The target is a PilZ domain-containing protein from Planctomycetota, possibly a single domain of it: MSEERRVSPRFGTNFPVTLYVDGNTFPANSINLSERGVCCETTEYFPSFTPVKITLDLPVKNETVEGFGIIVRVRNGMSAGAKGKTYLTSIHFDDIDSDERQKIATYLSVAGNINVG

The starting design is a 92-residue minibinder: MDEELKKKLEKALEKGSPLGVFGYLLYYVDKKGEDPELIKFIERNFEKIKKVLQSNGFSEVKTPEDLIKWAKENKDKISDELLEKLGFDPLN

The predicted pose of the binder on its target:
């Protein structure tokens, strides 16, 4: 078994994410994804430990994942200028049904093996 | 609002999720202060909450207010360690 040195997240992503916080919706785009959480670029600041309801529009067969998470980290965004100030908002999934988690796991399996041929 | 947040806290407690219990408690306190309803919830579930959040020095926590103070004081420590334990990698 060869050691794979690329264990860093390589599931860079760019799919729509919607955050529902305090009765309001905020569109965002994903930056990366794992089975345990998602990092999004947001234009709104949300304090750490803010609970959120999330929707991930996975780029596979109209799959939408719904669930709940907790914001665990907020960093300065990668802003390219046009959008003004943005944030990298890391969300840990807290309450996602097993069927929804399977959608994420399936997507990550495909994304991680896109060159399997 | 309060009922949804309490349901999430209850579910995190049932699942034994330290991040969930810690996060929802802090968020509730941020939104409501030390609300009597939250205090009663903590009192009813005190031992279970302590078991889920088990950490060194926790035997010094005797009241719901002690628990809230403990959570605030350990926010930075628990945040990094919890992320690693839960497999969520912070950005490099």
């Amino acid at each position: 078994m060869s050691e794979e040195r690329r264990v860093s997240p390589r599931f860079g992503t760019n799919f729509p994410v919607t955050l529902y916080v305090d009765g309001n919706t905020f569109p965002a785009n994903s930056i990366n994804l794992s089975e345990r959480g998602v990092c999004c670029e947001t234009t709104e600041y949300f304090p750490s430990f803010t609970p959120v309801k999330i929707t991930l529009d996975l780029p596979v067969k109209n799959e939408t994942v719904e669930g709940f998470g907790i914001i665990v980290r907020v960093r300065n965004g990668m802003s390219a200028g046009a959008k003004g100030k943005t944030y990298l908002t890391s969300i840990h999934f807290d309450d996602i049904d097993s069927d929804e988690r399977q959608k994420i796991a399936t997507y990550l399996s495909v994304a991680g093996n896109i060159n399997v041929g | 609002m309060d009922e949804e947040l309490k349901k999430k806290l209850e579910k995190a407690l049932e699942k034994g999720s330290p991040l969930g219990v810690f996060g929802y408690l802090l968020y509730y306190v941020d939104k409501k202060g030390e609300d009597p309803e939250l205090i009663k919830f903590i009192e009813r579930n005190f031992e279970k909450i302590k078991k889920v959040l088990q950490s060194n020095g926790f035997s010094e926590v005797k009241t719901p207010e002690d628990l809230i103070k403990w959570a605030k004081e350990n926010k930075d420590k628990i945040s990094d360690e919890l992320l690693e334990k839960l497999g969520f990698d912070p950005l490099n």

The site lies mostly on the target's strands. Target F49, P51, F68, I70 and V72 offer nonpolar surface, with H92 nearby, while D94 and D95 form an acidic loop and R10, R36 and R73 supply positive charge. At the start, binder helix 1 sets lysines against the acidic loop, helix 2 covers much of the nonpolar surface, and F88 in the binder's C-terminal loop rests on target V72 and S90.

Nothing here is measured: the structures are predictions, and every binding outcome is inferred from them. Each mutant alters the binder and is compared with the baseline, the best design up to that point.

L19->K in helix 2 and L91->D in the C-terminal loop together give a predicted loss. In the baseline, L19 sits against target F49, V72 and H92, while L91 only grazes target N32, C39 and R73. The mutant cannot be placed reliably on the target. Burying a lysine's charge in a largely nonpolar patch is a plausible cause, though the two changes are not separated.

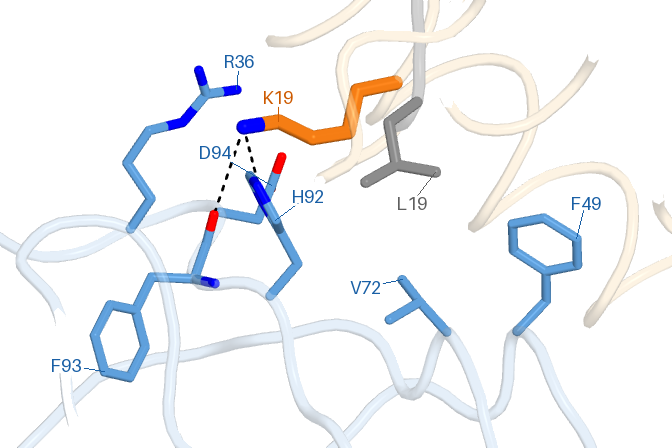
L19->K beside target F49, V72 and H92, with the old side chain gray, the new one orange and target residues blue. The close-ups each come from a single predicted structure, whose polar contacts are dashed; the text goes by what most predictions agree on, which may be fewer bonds.

Pairing F22->K in helix 2 with G87->Y in the C-terminal loop makes a poorer predicted binder. F22 lies against target F49, and G87 is just within reach of target R36. The mutant has no dependable bound structure from which to read new contacts. Losing the aromatic pairing could be responsible, as could forcing a large ring into a glycine's place.

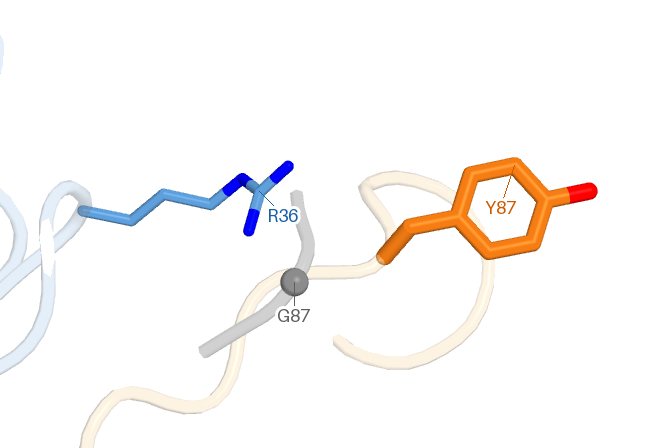
G87->Y near target R36, with the mutant laid onto the baseline's pose.

S17->D, in the loop between helices 1 and 2, brings a predicted gain. The serine only brushes target D94, whereas the aspartate rests against target H92 and hydrogen bonds to it. Binder Y27 also picks up contact with target F49, and binder F88 with target R73. A carboxylate is a good acceptor for a histidine NH, which may help seat the binder. D17 is carried forward.

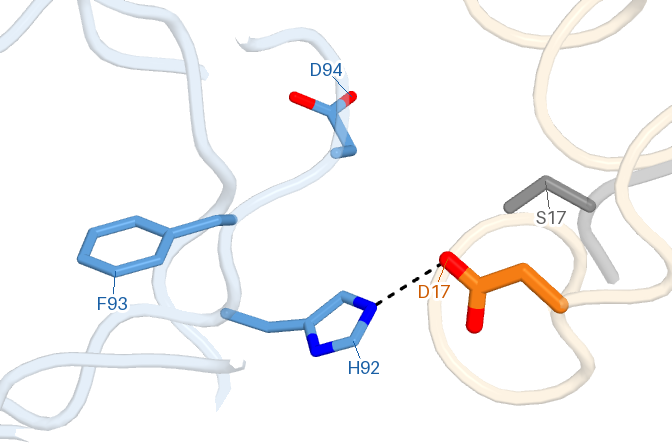
S17->D with target H92, F93 and D94.

With Y27->P in helix 2 and E84->P in helix 5, the predicted loss is large. Y27 covers target F49 and P51 in the baseline, E84 has no lasting partner on the target, and the mutant's placement is uncertain. Proline lacks the backbone NH that a helix needs, so either change could distort the binder itself.

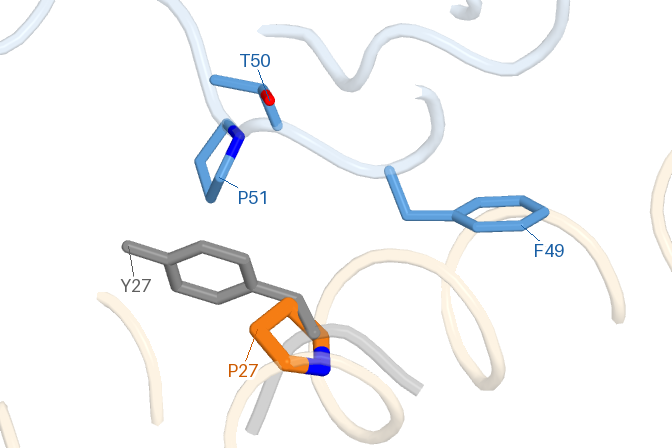
Y27->P near target F49, T50 and P51, with the mutant laid onto the baseline's pose.

The C-terminal loop mutant D89->L is a poorer predicted binder. The aspartate lies at the fringe of target R5 and R10, and the leucine finds no consistent contact. Such light contacts explain little, but a negative charge can attract arginines from a distance, and leucine probably forfeits that pull.

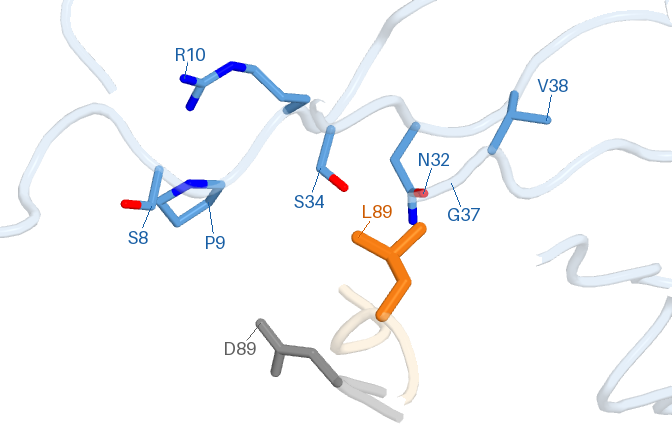
D89->L with target S8, R10, N32 and neighbors.

P90->D, the next position along, leaves predicted binding about level. Where the proline only skims target R73, the aspartate forms a salt bridge with it and a hydrogen bond to target S90. Binder Y27 adds contact with target T50. The cost of desolvating a charge and loosening the loop may cancel these additions. The baseline keeps P90.

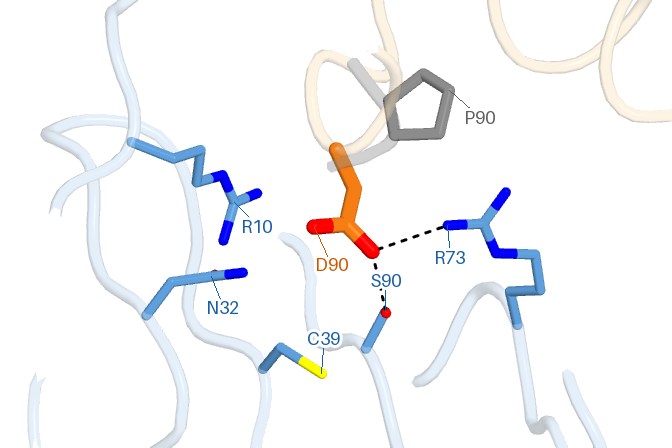
P90->D with target R73, S90 and neighbors.

Two loop changes, D17->E and P90->V, combine for a predicted loss. The longer glutamate gives up the hydrogen bond to target H92 and ends up near the like charge of target D94. V90 makes a backbone hydrogen bond to target R73, but binder F88 trades target R73 for H92, and binder L91 leaves target R10. A misplaced carboxylate at position 17 is a reasonable explanation, although the valine may share the blame.

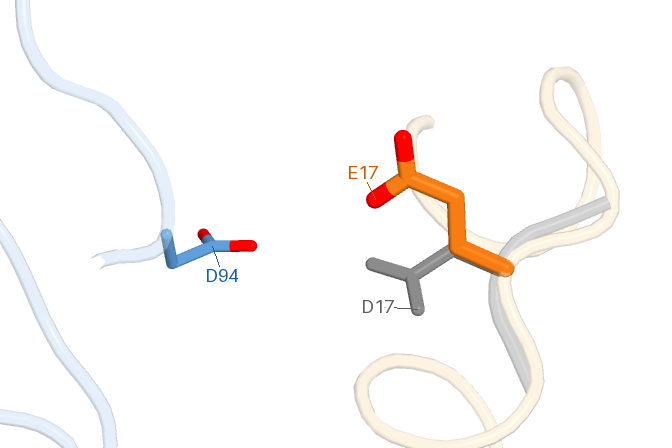
D17->E beside target D94, with the old binder laid onto the new pose.

Y27->N in helix 2, with N92->Q at the C-terminus, yields a better predicted binder. N27 keeps the tyrosine's contact with target F49 and P51 and adds a hydrogen bond to the backbone of F49. Binder residue 92 stays at the edge of target R73 either way. A small amide suits an exposed strand backbone, which may account for the gain, but neither change is tested alone. Both enter the baseline.

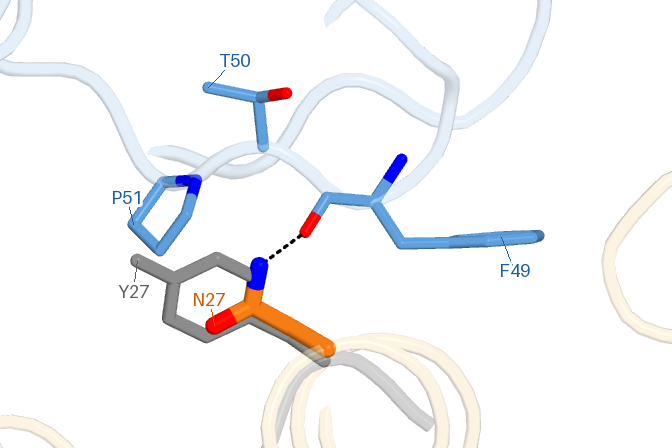
Y27->N with target F49, T50 and P51.

L26->M in helix 2 and L91->E in the C-terminal loop produce a predicted gain. M26 lies on target F49 as the leucine does. Position 91 gives up its packing against target R10 and now just reaches target N32. Around it, binder D89 settles against target R10, binder Q92 hydrogen bonds to the same arginine, and the backbone of binder P90 bonds to target R73. The loop appears to find a closer fit, though the credit cannot be divided between the changes. Both are kept.

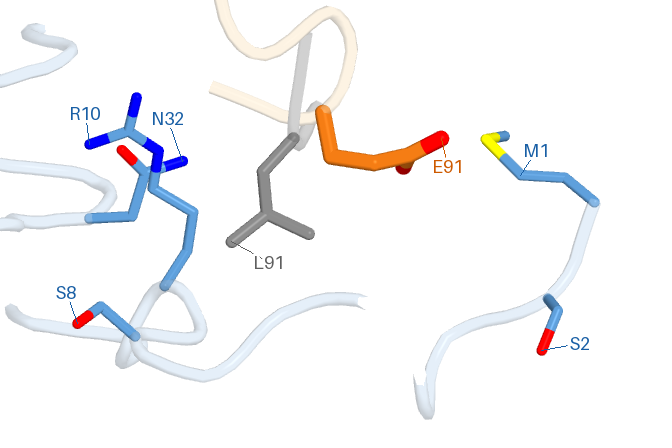
L91->E with target S8, R10 and N32.

F88->H and Q92->D, both in the C-terminal loop, make a much poorer predicted binder. In the baseline, F88 rests on target V72, R73 and S90. Q92 nestles against target R10, G37 and V38, hydrogen bonding to the arginine and to the backbone of the other two, while its own backbone bonds to target R73 and S90. In the mutant, H88 turns to hydrogen bond with target H92, D92 holds nothing steadily, and binder G87 and D89 release target R36 and R10 respectively. The loop seems to come loose, and either change could contribute.

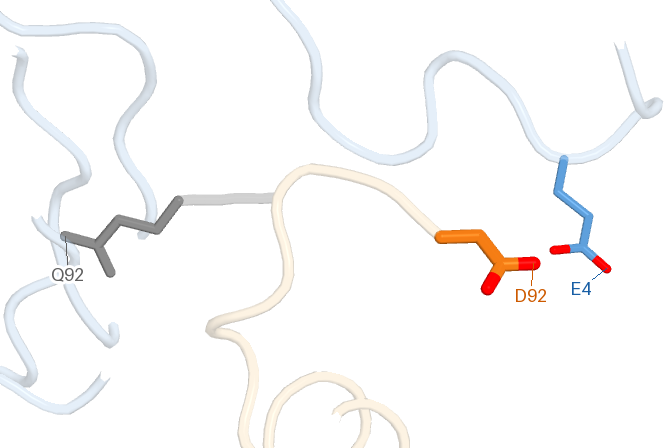
Q92->D and target E4, with the old binder laid onto the new pose.

For Y24->K in helix 2, there is no clear predicted gain or loss. The tyrosine lies across target P51, I70 and D94 and hydrogen bonds to D94. Lysine replaces all of that with a salt bridge to the same aspartate, so the charge pair apparently makes up for the missing ring. Y24 stays in the baseline.

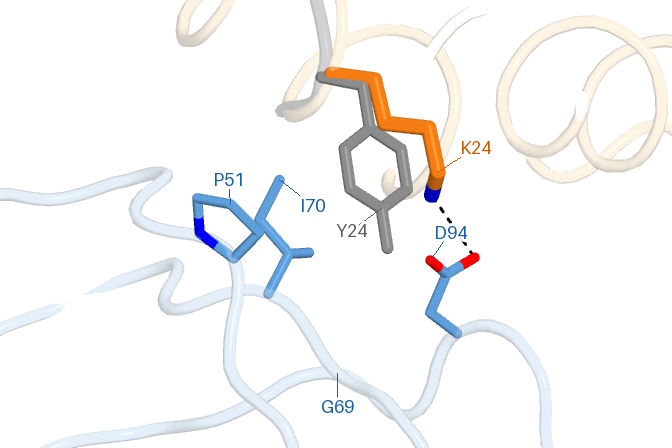
Y24->K with target P51, G69, I70 and D94.

K8->R in helix 1 is a better predicted binder. Both side chains lean on target F68, but the arginine also forms a salt bridge with target D94. Binder L5 now meets target P51, and binder Y24 gains a hydrogen bond to the backbone of target G69. The longer reach and broad charged end of arginine probably let it serve the ring and the acid at once. R8 joins the baseline.

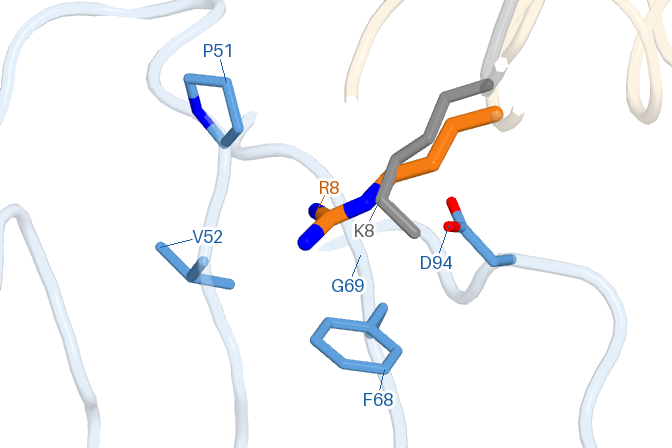
K8->R with target P51, F68, G69 and D94.

Q92->D on its own causes a large predicted loss. The glutamine fits against target R10, G37 and V38, with hydrogen bonds to R10, to the G37 backbone and, through its own backbone, to target S90. Aspartate keeps none of this. Bonds from binder Y24 to target G69 and from binder E91 to target N32 also go. Although an acid might seem suited to a nearby arginine, it is shorter than glutamine and has no side-chain donor, which likely matters more. This change is thus damaging even without F88->H.

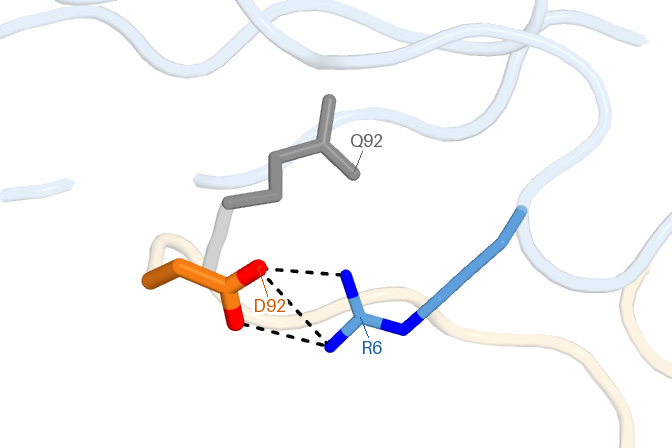
Q92->D and target R6, with the old binder laid onto the new pose.

The double loop mutant D89->Y and Q92->Y is a far poorer predicted binder. Y89 exchanges the salt bridge to target R10 for a backbone hydrogen bond and lies against target R6 and R36. Y92 loses the glutamine's network and only grazes target I31, N32 and R73. Binder P90 and E91 lose their backbone bonds to the target, although binder K15 gains a bond to the backbone of target D94. The rings are probably too bulky for the loop's close polar fit.

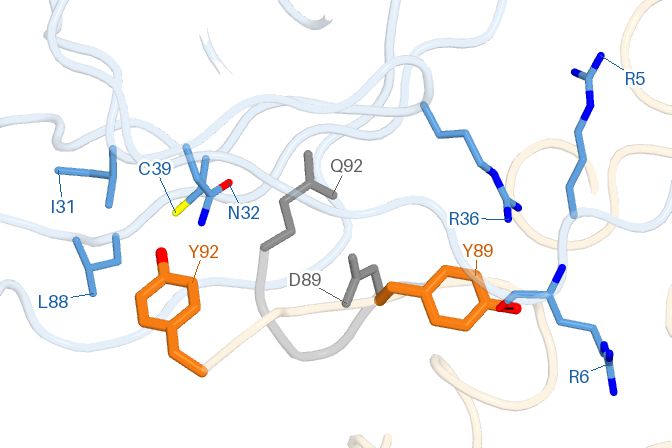
D89->Y and Q92->Y near target R6, I31, N32 and R36, with the old binder laid onto the new pose.

F22->V in helix 2 plus D80->G in helix 5 leads to a large predicted loss. Valine no longer reaches target F49, and glycine removes a salt bridge with target R73. Binder L5 and N27 also lose their packing on target P51 and F49 respectively. New polar contacts, from binder K15 to target D94 and binder E91 to target R10, do not compensate. Each change removes a contact and introduces a weaker helix former, so either could be the cause.

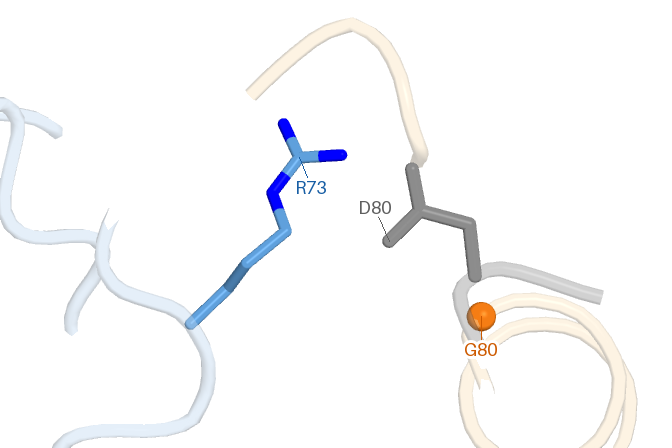
D80->G beside target R73.

The single change F22->L gives a much poorer predicted binder. Leucine scarcely reaches target F49, against which the phenylalanine sits. Binder L19 slips off target V72, and binder N27 stops packing against target F49. Being nonpolar is evidently not enough here: the size and flat face of the ring seem to keep this stretch of helix 2 in position.

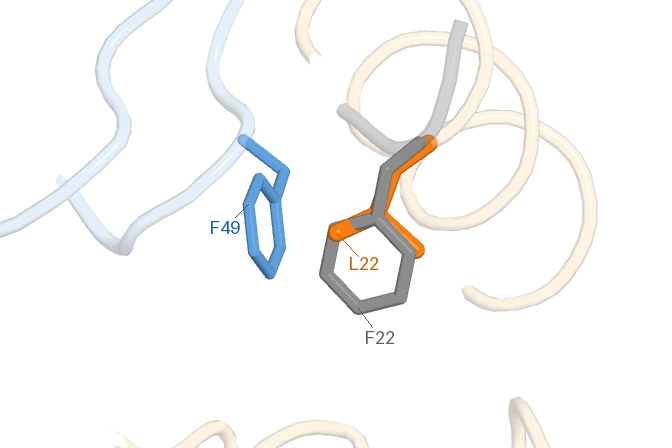
F22->L beside target F49.

D89->Y, now alone, results in a large predicted loss. The tyrosine lies on target R36 in place of the salt bridge to target R10. Binder P90 loses its backbone bond to target R73, and binder Q92 its bond to target G37. Elsewhere, binder R8 and D80 gain salt bridges to target D95 and R75 respectively, and binder K15 shifts from target D95 to the backbone of D94. Together with the leucine mutant, this suggests that the acid at position 89 helps hold the loop near target R10.

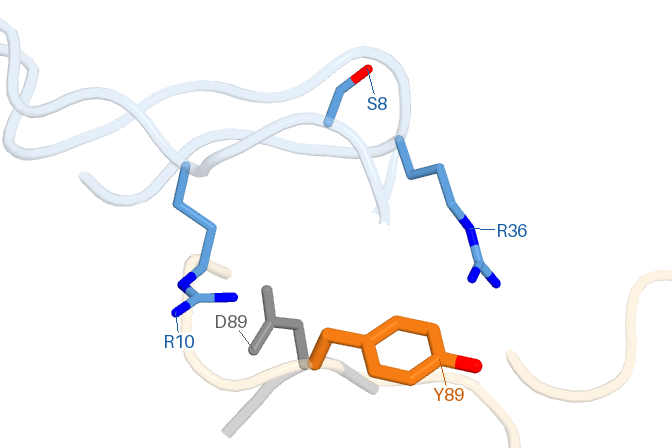
D89->Y with target S8, R10 and R36.

Reversing a helix 1 charge with R8->E makes a far poorer predicted binder. The glutamate still touches target F68 and also meets D95, but the salt bridge is gone and its negative charge sits close to target D94 and D95. Since the packing survives, repulsion is the likely cause, consistent with both lysine and arginine being accommodated here.

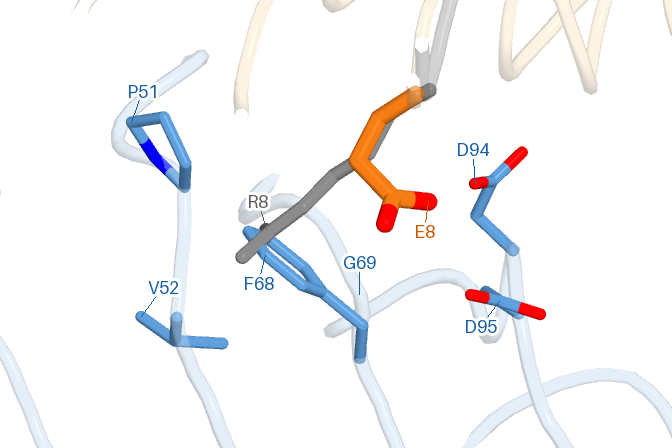
R8->E with target F68, D94 and D95.

Y24->W in helix 2 comes out as a large predicted loss. Tryptophan retains contact with target P51, I70 and D94 and adds F68, but loses the tyrosine's hydrogen bonds to target D94 and the G69 backbone. Lysine, which pairs with D94 without any ring, is about neutral on an earlier baseline. A polar link to D94 therefore appears to matter more than extra packing, though tryptophan's bulk may also hurt.

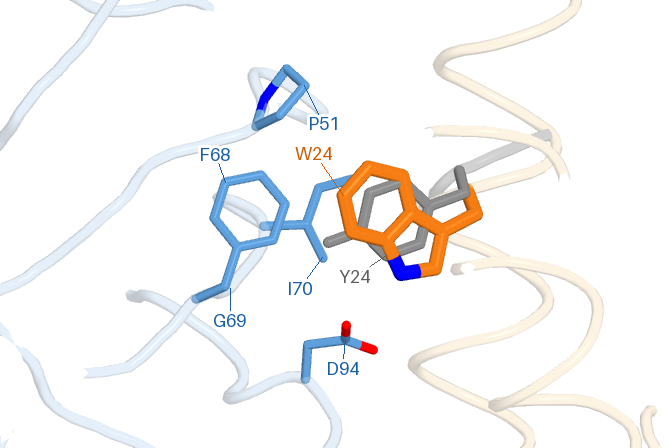
Y24->W with target P51, F68, G69, I70 and D94.

The best design carries K8->R, S17->D, L26->M, Y27->N, L91->E and N92->Q. It is a far better predicted binder than the start, and its interface is modelled with confidence. Its sequence is: MDEELKKRLEKALEKGDPLGVFGYLMNYVDKKGEDPELIKFIERNFEKIKKVLQSNGFSEVKTPEDLIKWAKENKDKISDELLEKLGFDPEQ

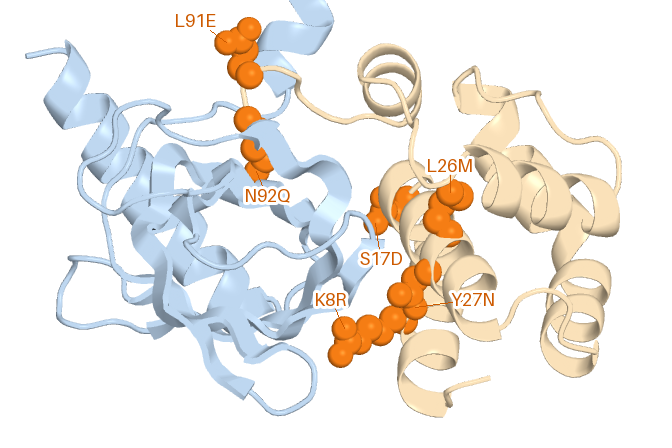
The whole final complex, with the target pale blue, the binder pale orange and the side chains that differ from the start as orange spheres.

The predictions favor a binder with a nonpolar center and charge-matched flanks. In the center, helix 2 offers target F49 an aromatic ring at position 22, supported by methionine at 26 and an asparagine at 27 that bonds to the target backbone. Binder L19 and F88 cover target V72, although their replacements are seen only in double mutants. Toward target H92, D94 and D95, the preferred binder residues are arginine at 8, a short acid at 17, and a side chain at 24 that can bond to D94, such as tyrosine or lysine. Toward target R10, they are aspartate at 89 and a glutamine at 92 that can both donate and accept hydrogen bonds.

The predictions disfavor an acid at binder position 8, a smaller aliphatic residue at 22, tryptophan at 24, leucine or tyrosine at 89, and aspartate at 92. Paired changes also caution against prolines in the helices, lysines in the nonpolar center and a longer acid at 17.